# Nanobody design against a Planctomycetota methyltransferase

The target is a methyltransferase from Planctomycetota, possibly a single domain of it: MESLSVQSVLEVGVGDGRRSLAMLHALTHKGHSTPIHYIAIDEFELGGNALSLRDFHKQLREYPAKAHLVPMAIDAGLDRVVRTYGQVDLILWSAEQPPTPAQHSALARLSKSHTVVFAQENGRWSETLPGLAAGKRAA

The starting nanobody, numbered sequentially along its chain, is: QVQLVESGGGLVQPGGRLRLSCAASGFTSRKYLTQWYRQSPGTERELVAAIFVTIGWTDYGDSVKGRFTISRDNAKTTVYLEMNSLKPEDTATYYCSAVYRGREYWGRGTQVTVSS

The two are predicted to dock like this:
């Protein structure tokens, strides 16, 4: 059975940060030989989020991971991540709106052959195949 | 062929606890997300908990956070939902779901009834 080694994660939409911290807990207790990179795109307080950039950054310091916070709107943030960090192993899409076709193209550029993309839509998690139309589902 | 089999449902008093199991087979990779959903008559299915089996990452619905725990066995073939401090409003059919290679798989469901 094929396994996934996750050393880099992109999260789009942080919300209250609880999911983000659970992710880092799961990733960092396994004893990795290299640091885990956690990249997050959220406007934080500038977009009306109750969780501020400063408070989130303080919470992240409790984990042995390299945090890269991108306090930008999603489109601009995705462009920044593509140019600055390149490809990642895992992508979580938790923004309120599903990815647009242009955003799917950006996700494809962020993806390796083994990258998995999970999106939450209407309270339901699904897997998004990079580079395909939004909303594709298992039969 | 992917198959999901739920077990562990039943009748329990308020304040009680139950453990649901979801046994998964037929996956060729551990790159899948296992979820528990629940549904009462006349309502939409709602997410209870999710676990990305490979790494153990978890997510919870707001109504169960702090009371329910999702976990996996060492072989990563069975996912558990530990339900504590059960309330009458937790009464529902609980469904195991897996998301794998862009496809969604569902079990048949197991009934949980919380009543005095």

All structures and outcomes here are computed predictions, and none comes from an experiment.

## CDR2 and the target's helical face

The first variant is T54V+I55V. In the starting design, the binder's Thr54 rests on target Leu4, and its Ile55 on target Val6 and Leu27. The variant is expected to be a weaker binder. Val54 only grazes Leu4, while Val55 meets Val6, Met23, Leu27 and Leu90. The binder's Tyr37 loses its hydrogen bond to the backbone of target Trp125, suggesting that the fit shifts beyond the edited loop.

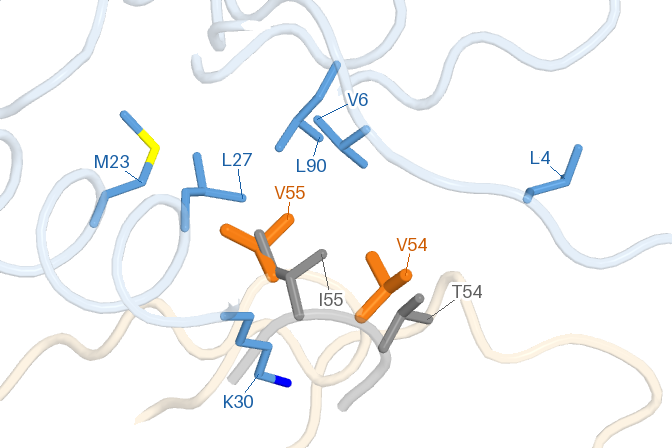
T54V+I55V near target Leu4, Val6, Met23, Leu27 and Leu90, with old side chains in gray, new ones in orange and target residues in blue. The close-ups each come from a single predicted structure, whose polar contacts are dashed; the text follows the consensus of the predictions, so the two can differ.

G56N+W57R alters the next two positions. Gly56 brushes target Ala26, while Trp57 lies against target Arg19, Ala22, Met23, Leu92 and Trp125 and hydrogen bonds to the Arg19 backbone. A much weaker binder is expected, and the variant cannot be placed reliably on the target. Putting a charge into this largely nonpolar site is a plausible cause, though the edits are not separated here.

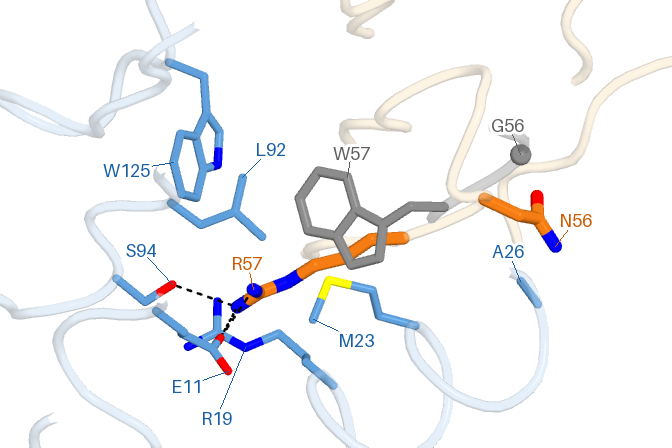
G56N+W57R near target Arg19, Met23, Ala26, Leu92 and Trp125.

I55V alone shortens the side chain that touches target Val6 and Leu27. It is expected to give a much weaker binder, with no dependable bound arrangement. Isoleucine's extra carbon may help fill this hydrophobic patch, but the contacts do not explain why the edit fares worse alone than with T54V.

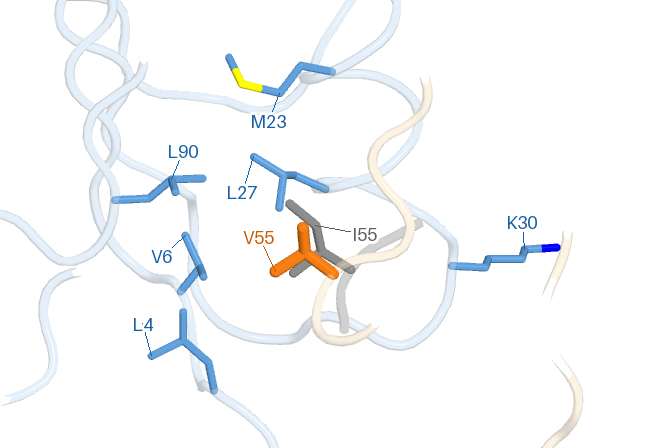
I55V near target Val6, Met23, Leu27 and Leu90.

I55V+W57R replaces both the isoleucine beside target Leu27 and the tryptophan beside target Met23. This variant is also expected to be a much weaker binder, and its position on the target is uncertain. The loop probably gives up too much nonpolar surface.

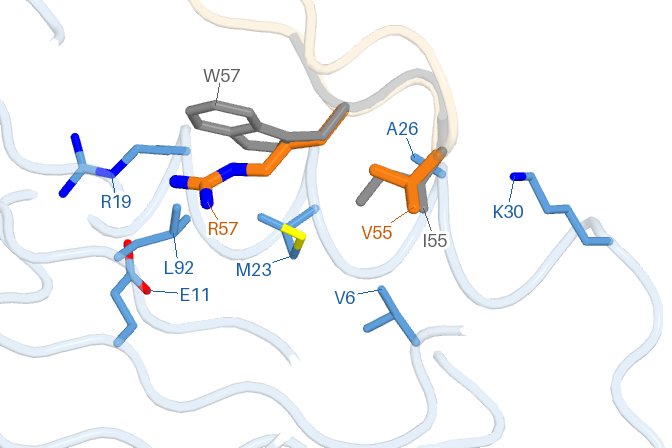
I55V+W57R laid onto the earlier design's pose, near target Val6, Arg19, Met23 and Leu92.

W57R by itself removes the ring that spans target Arg19, Met23 and Trp125. The expectation is a much weaker binder, again without a trustworthy pose. This edit is therefore enough to cause a large predicted loss, likely because a flexible, charged chain is a poor substitute for a broad aromatic surface.

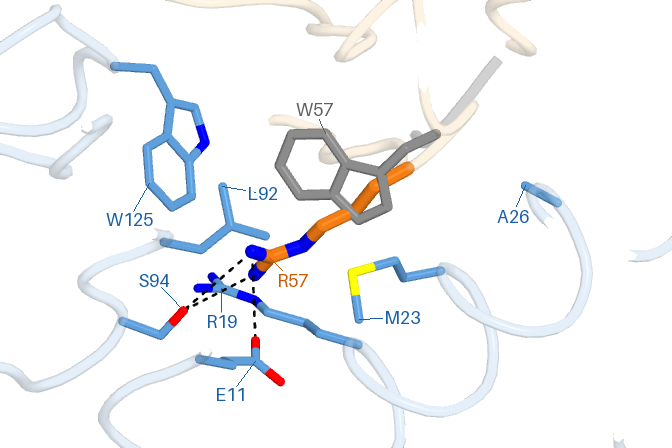
W57R near target Arg19, Met23, Leu92 and Trp125.

## The strand face and the neighboring helix

V99T adds a hydroxyl in CDR3, where the binder's Val99 lies against target Ser126 and Glu127. The result is expected to be a weaker binder. Thr99 keeps those neighbors but forms no new hydrogen bond, so its polar group may be covered without compensation. Elsewhere, the binder's Lys31, Phe52 and Thr54 slip off target Val116, Leu90 and Leu4, respectively.

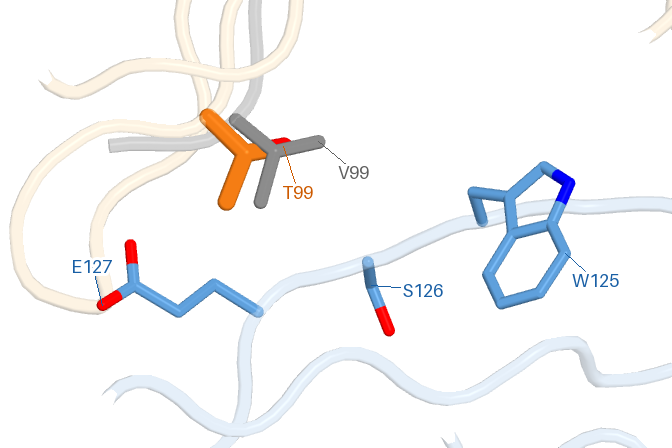
V99T beside target Trp125, Ser126 and Glu127.

G56S adds a small side chain where glycine just reaches target Ala26. This variant is expected to be a weaker binder than the starting design, and no reliable pose emerges. The loop may need glycine's backbone freedom, although there are no contacts to confirm this.

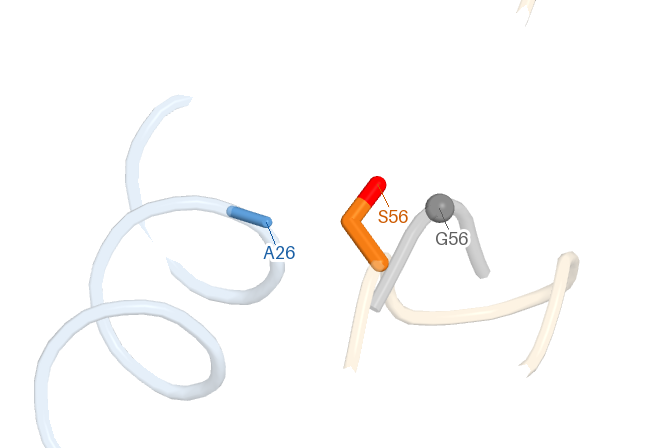
G56S beside target Ala26.

L33M+V99L changes Leu33 in CDR1, which touches target Phe118 and Trp125, together with Val99, next to target Ser126 and Glu127. The variant is expected to be a much stronger binder and becomes the working design. Met33 keeps the same partners, while Leu99 retains valine's and also reaches Phe118 and Trp125. Fuller coverage of these aromatic rings probably outweighs the loss of the hydrogen bond from the binder's Gln35 to the Trp125 backbone. Neither edit is tested alone, so the credit belongs to the pair.

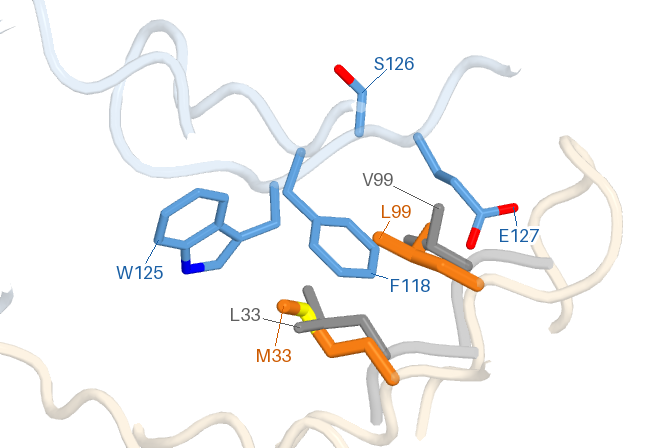
L33M+V99L against target Phe118, Trp125, Ser126 and Glu127.

W57R returns on this new background, where Trp57 still covers target Arg19, Ala22, Met23, Leu92 and Trp125. Compared with the working design, it is expected to be a much weaker binder. This time a pose is available: Arg57 forms a salt bridge with target Glu11 and a hydrogen bond with Ser94, but loses Ala22 and Trp125 and sits near the positive charge of Arg19. The new polar bonds apparently cannot repay the lost packing and the repulsion.

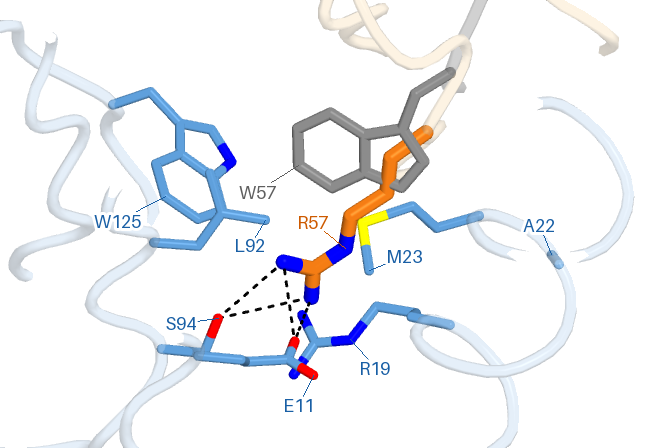
W57R among target Glu11, Arg19, Met23, Leu92, Ser94 and Trp125.

L99F+Y100K replaces Leu99, which spans target Phe118 and Trp125 through Glu127, and Tyr100, which only skims Glu127. A weaker binder is expected. Phe99 keeps Ser126 and Glu127 but misses both aromatic rings, and Lys100 finds no lasting partner. The backbone hydrogen bond from the binder's Arg101 to Glu127 also disappears. The rigid ring may fit less well than leucine, though either edit could contribute.

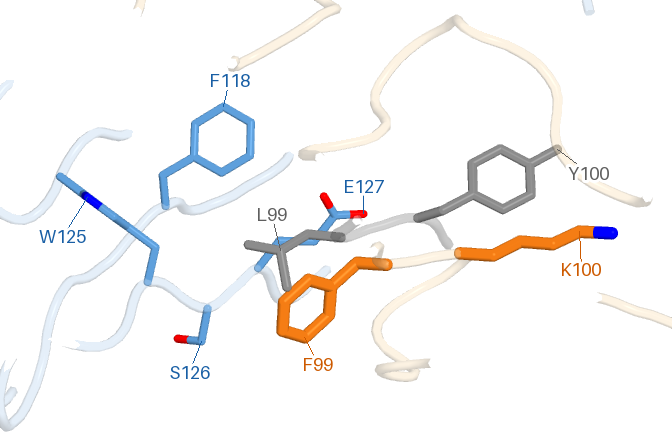
L99F+Y100K near target Phe118, Trp125, Ser126 and Glu127.

D59S+L99F pairs the same replacement of Leu99 with a change to Asp59, which forms a salt bridge with target Arg19 and a hydrogen bond with Trp125. The variant is expected to be a much weaker binder, and its docking is unresolved. The larger drop than with L99F+Y100K suggests that Asp59's charge matters, but D59S is not tested alone.

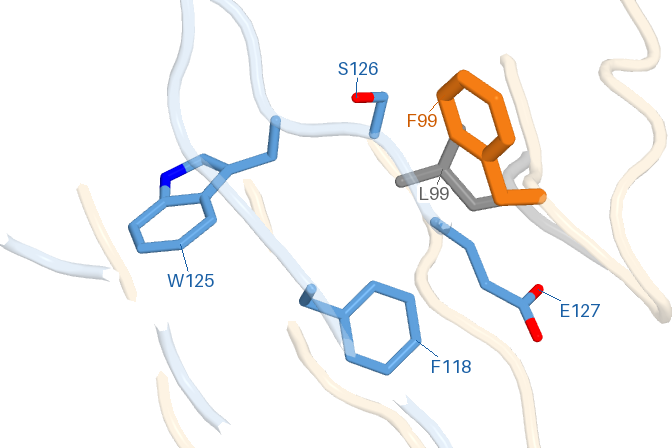
L99F, from the D59S+L99F variant, near target Phe118, Trp125, Ser126 and Glu127.

## The hydrophobic center and its rim

F52D puts an acid in place of the binder's Phe52, which sits on target Leu90 and Phe118. This is expected to make a much weaker binder. Asp52 hardly reaches either residue, and the binder's Trp57 loses target Ala22. A short, charged side chain probably leaves this oily patch underfilled and is costly to strip of water.

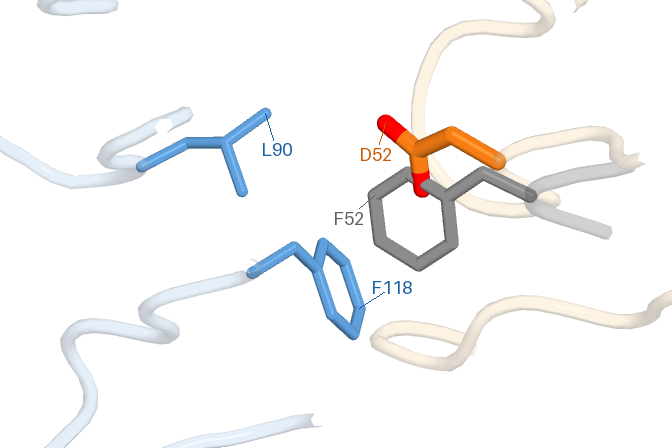
F52D beside target Leu90 and Phe118.

F52N tries a neutral amide against the same Leu90 and Phe118. It too is expected to be a much weaker binder. Asn52 retains only Phe118, while the binder's Ile55 and Trp57 lose target Leu27 and Ala22, respectively. Since the neutral replacement also suffers, the missing hydrophobic bulk is a likelier explanation than charge alone.

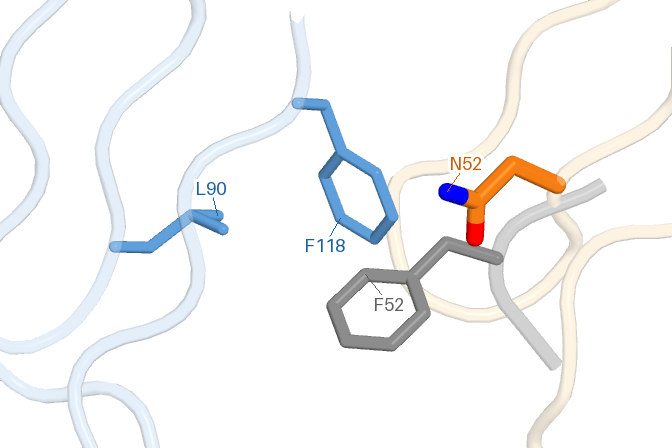
F52N beside target Leu90 and Phe118.

A50L+G102K enlarges Ala50, in slight contact with target Trp125, and Gly102, whose backbone hydrogen bonds to target Glu127. The pair is expected to yield a weaker binder. Leu50 now presses against Trp125, and Lys102 keeps the backbone bond while adding a salt bridge to Glu127 and contact with Leu129. However, the binder's Asp59 and Arg101 lose their hydrogen bonds to Trp125 and Glu127, respectively. The added bulk may displace interactions worth more than those it brings.

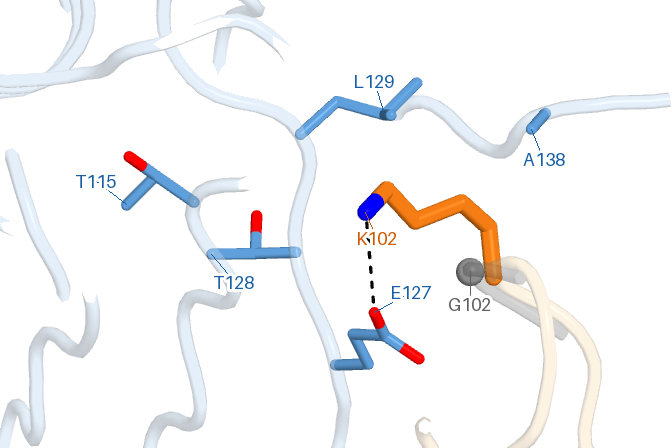
G102K, from the A50L+G102K variant, near target Glu127, Thr128 and Leu129.

W57A removes the ring lying across target Arg19, Ala22, Met23, Leu92 and Trp125 without adding a charge. The variant is expected to be a much weaker binder. Ala57 touches only Met23, and the binder's Phe52 trades target Leu90 for Leu92 and Trp125. Together with W57R, this suggests that the site depends on tryptophan's large, flat surface.

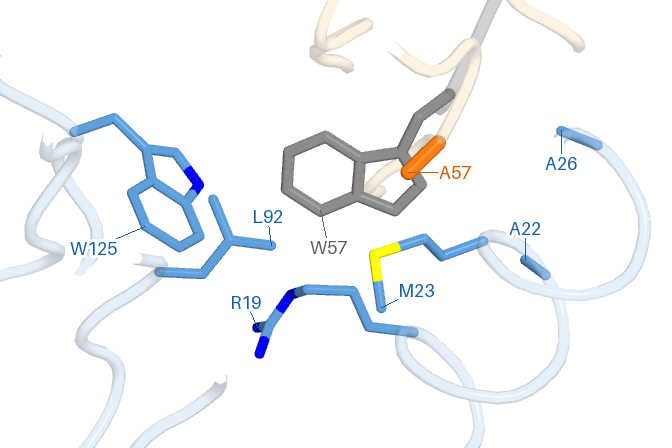
W57A near target Arg19, Ala22, Met23, Leu92 and Trp125.

## CDR1 and the target's N-terminus

R30D reverses the charge of the binder's Arg30, which has no persistent contact with the target. The variant is expected to be a stronger binder and becomes the working design, keeping L33M+V99L. Asp30 makes a backbone-to-backbone hydrogen bond with target Glu2, and hydrogen bonds to Ser3 and the backbone of Leu4. The binder's Thr28 also pairs with the Glu2 backbone, and its Lys31 gains contact with Leu4. A short hydrogen-bond acceptor seems to let CDR1 settle along the target's N-terminal segment.

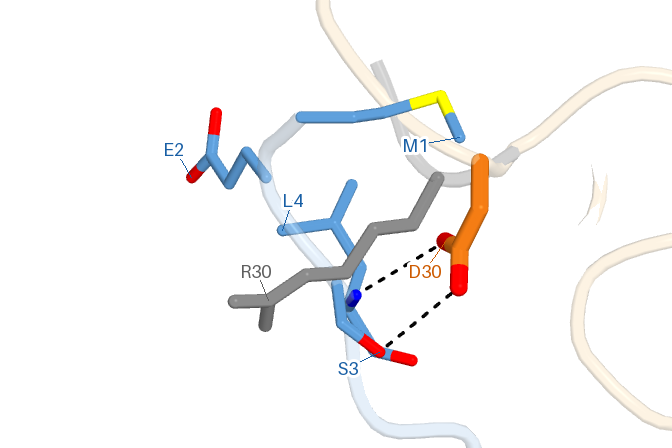
R30D beside target Met1, Glu2, Ser3 and Leu4.

S29T adds a methyl group to Ser29, which lightly touches target Met1, Glu2 and Leu4. It is expected to produce a weaker binder. Thr29 sits more snugly against Glu2 and Leu4, but across the interface the binder's Ile55 loses target Met23, Trp57 loses its hydrogen bond to the Arg19 backbone, and Asp59 packs less closely with Arg19. The branched side chain may nudge the nanobody away from its best fit on the helix.

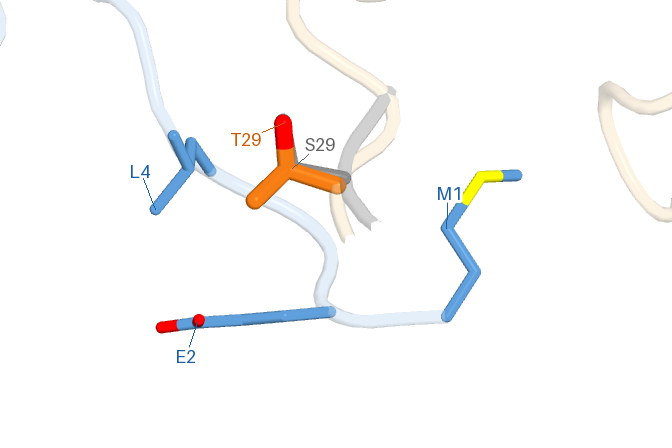
S29T beside target Met1, Glu2 and Leu4.

F27L replaces a phenylalanine that has only a glancing contact with target Met1. The variant is expected to be about as strong a binder as the working design, so the edit is not carried forward. Leu27 stays just as peripheral, which probably explains the indifference.

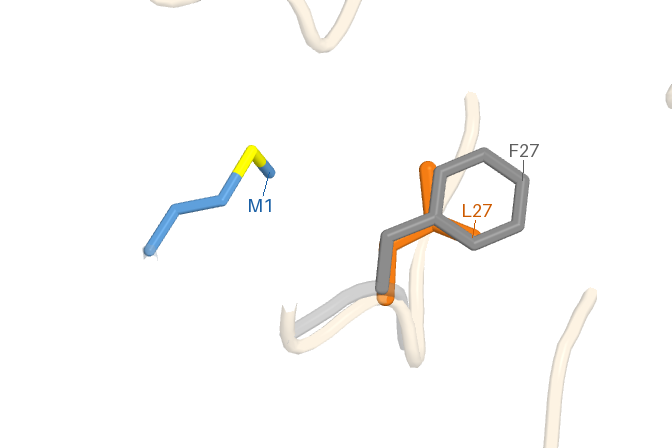
F27L near target Met1.

## What the target wants from a binder

The best design carries R30D+L33M+V99L. It has a confidently modelled interface and is expected to be a much stronger binder than the starting nanobody.

Its sequence is: QVQLVESGGGLVQPGGRLRLSCAASGFTSDKYMTQWYRQSPGTERELVAAIFVTIGWTDYGDSVKGRFTISRDNAKTTVYLEMNSLKPEDTATYYCSALYRGREYWGRGTQVTVSS

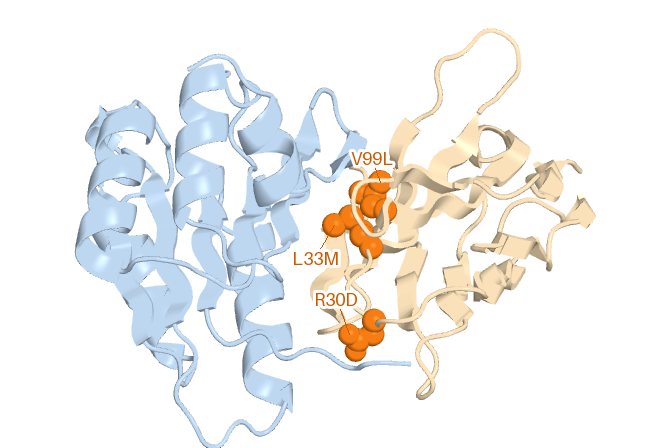
The whole final complex, with the target in pale blue, the binder in pale orange and the side chains that differ from the start as orange spheres.

The predictions favor a hydrophobic core supplied by CDR2: tryptophan at binder position 57 across target Arg19, Met23, Leu92 and Trp125, phenylalanine at 52 over Leu90 and Phe118, and isoleucine at 55 against Val6 and Leu27. Met33 and Leu99 are favored as a pair for covering target Phe118 and Trp125.

Around that core, the predictions favor well-placed polar groups. The binder's Asp30 engages target Glu2 through Leu4, its Asp59 pairs with target Arg19 and Trp125, and the CDR3 backbone hydrogen bonds to target Glu127. The evidence is direct for Asp30 and less so for the others.

The predictions disfavor the smaller or polar replacements tried at binder positions 52, 55 and 57, threonine at 99, and extra bulk at Gly56 or Ser29. Variants with phenylalanine at 99, or with positions 50 and 102 enlarged together, also fall behind. A new contact, even a salt bridge, is not expected to help if it costs the existing fit on the target's helix and strands.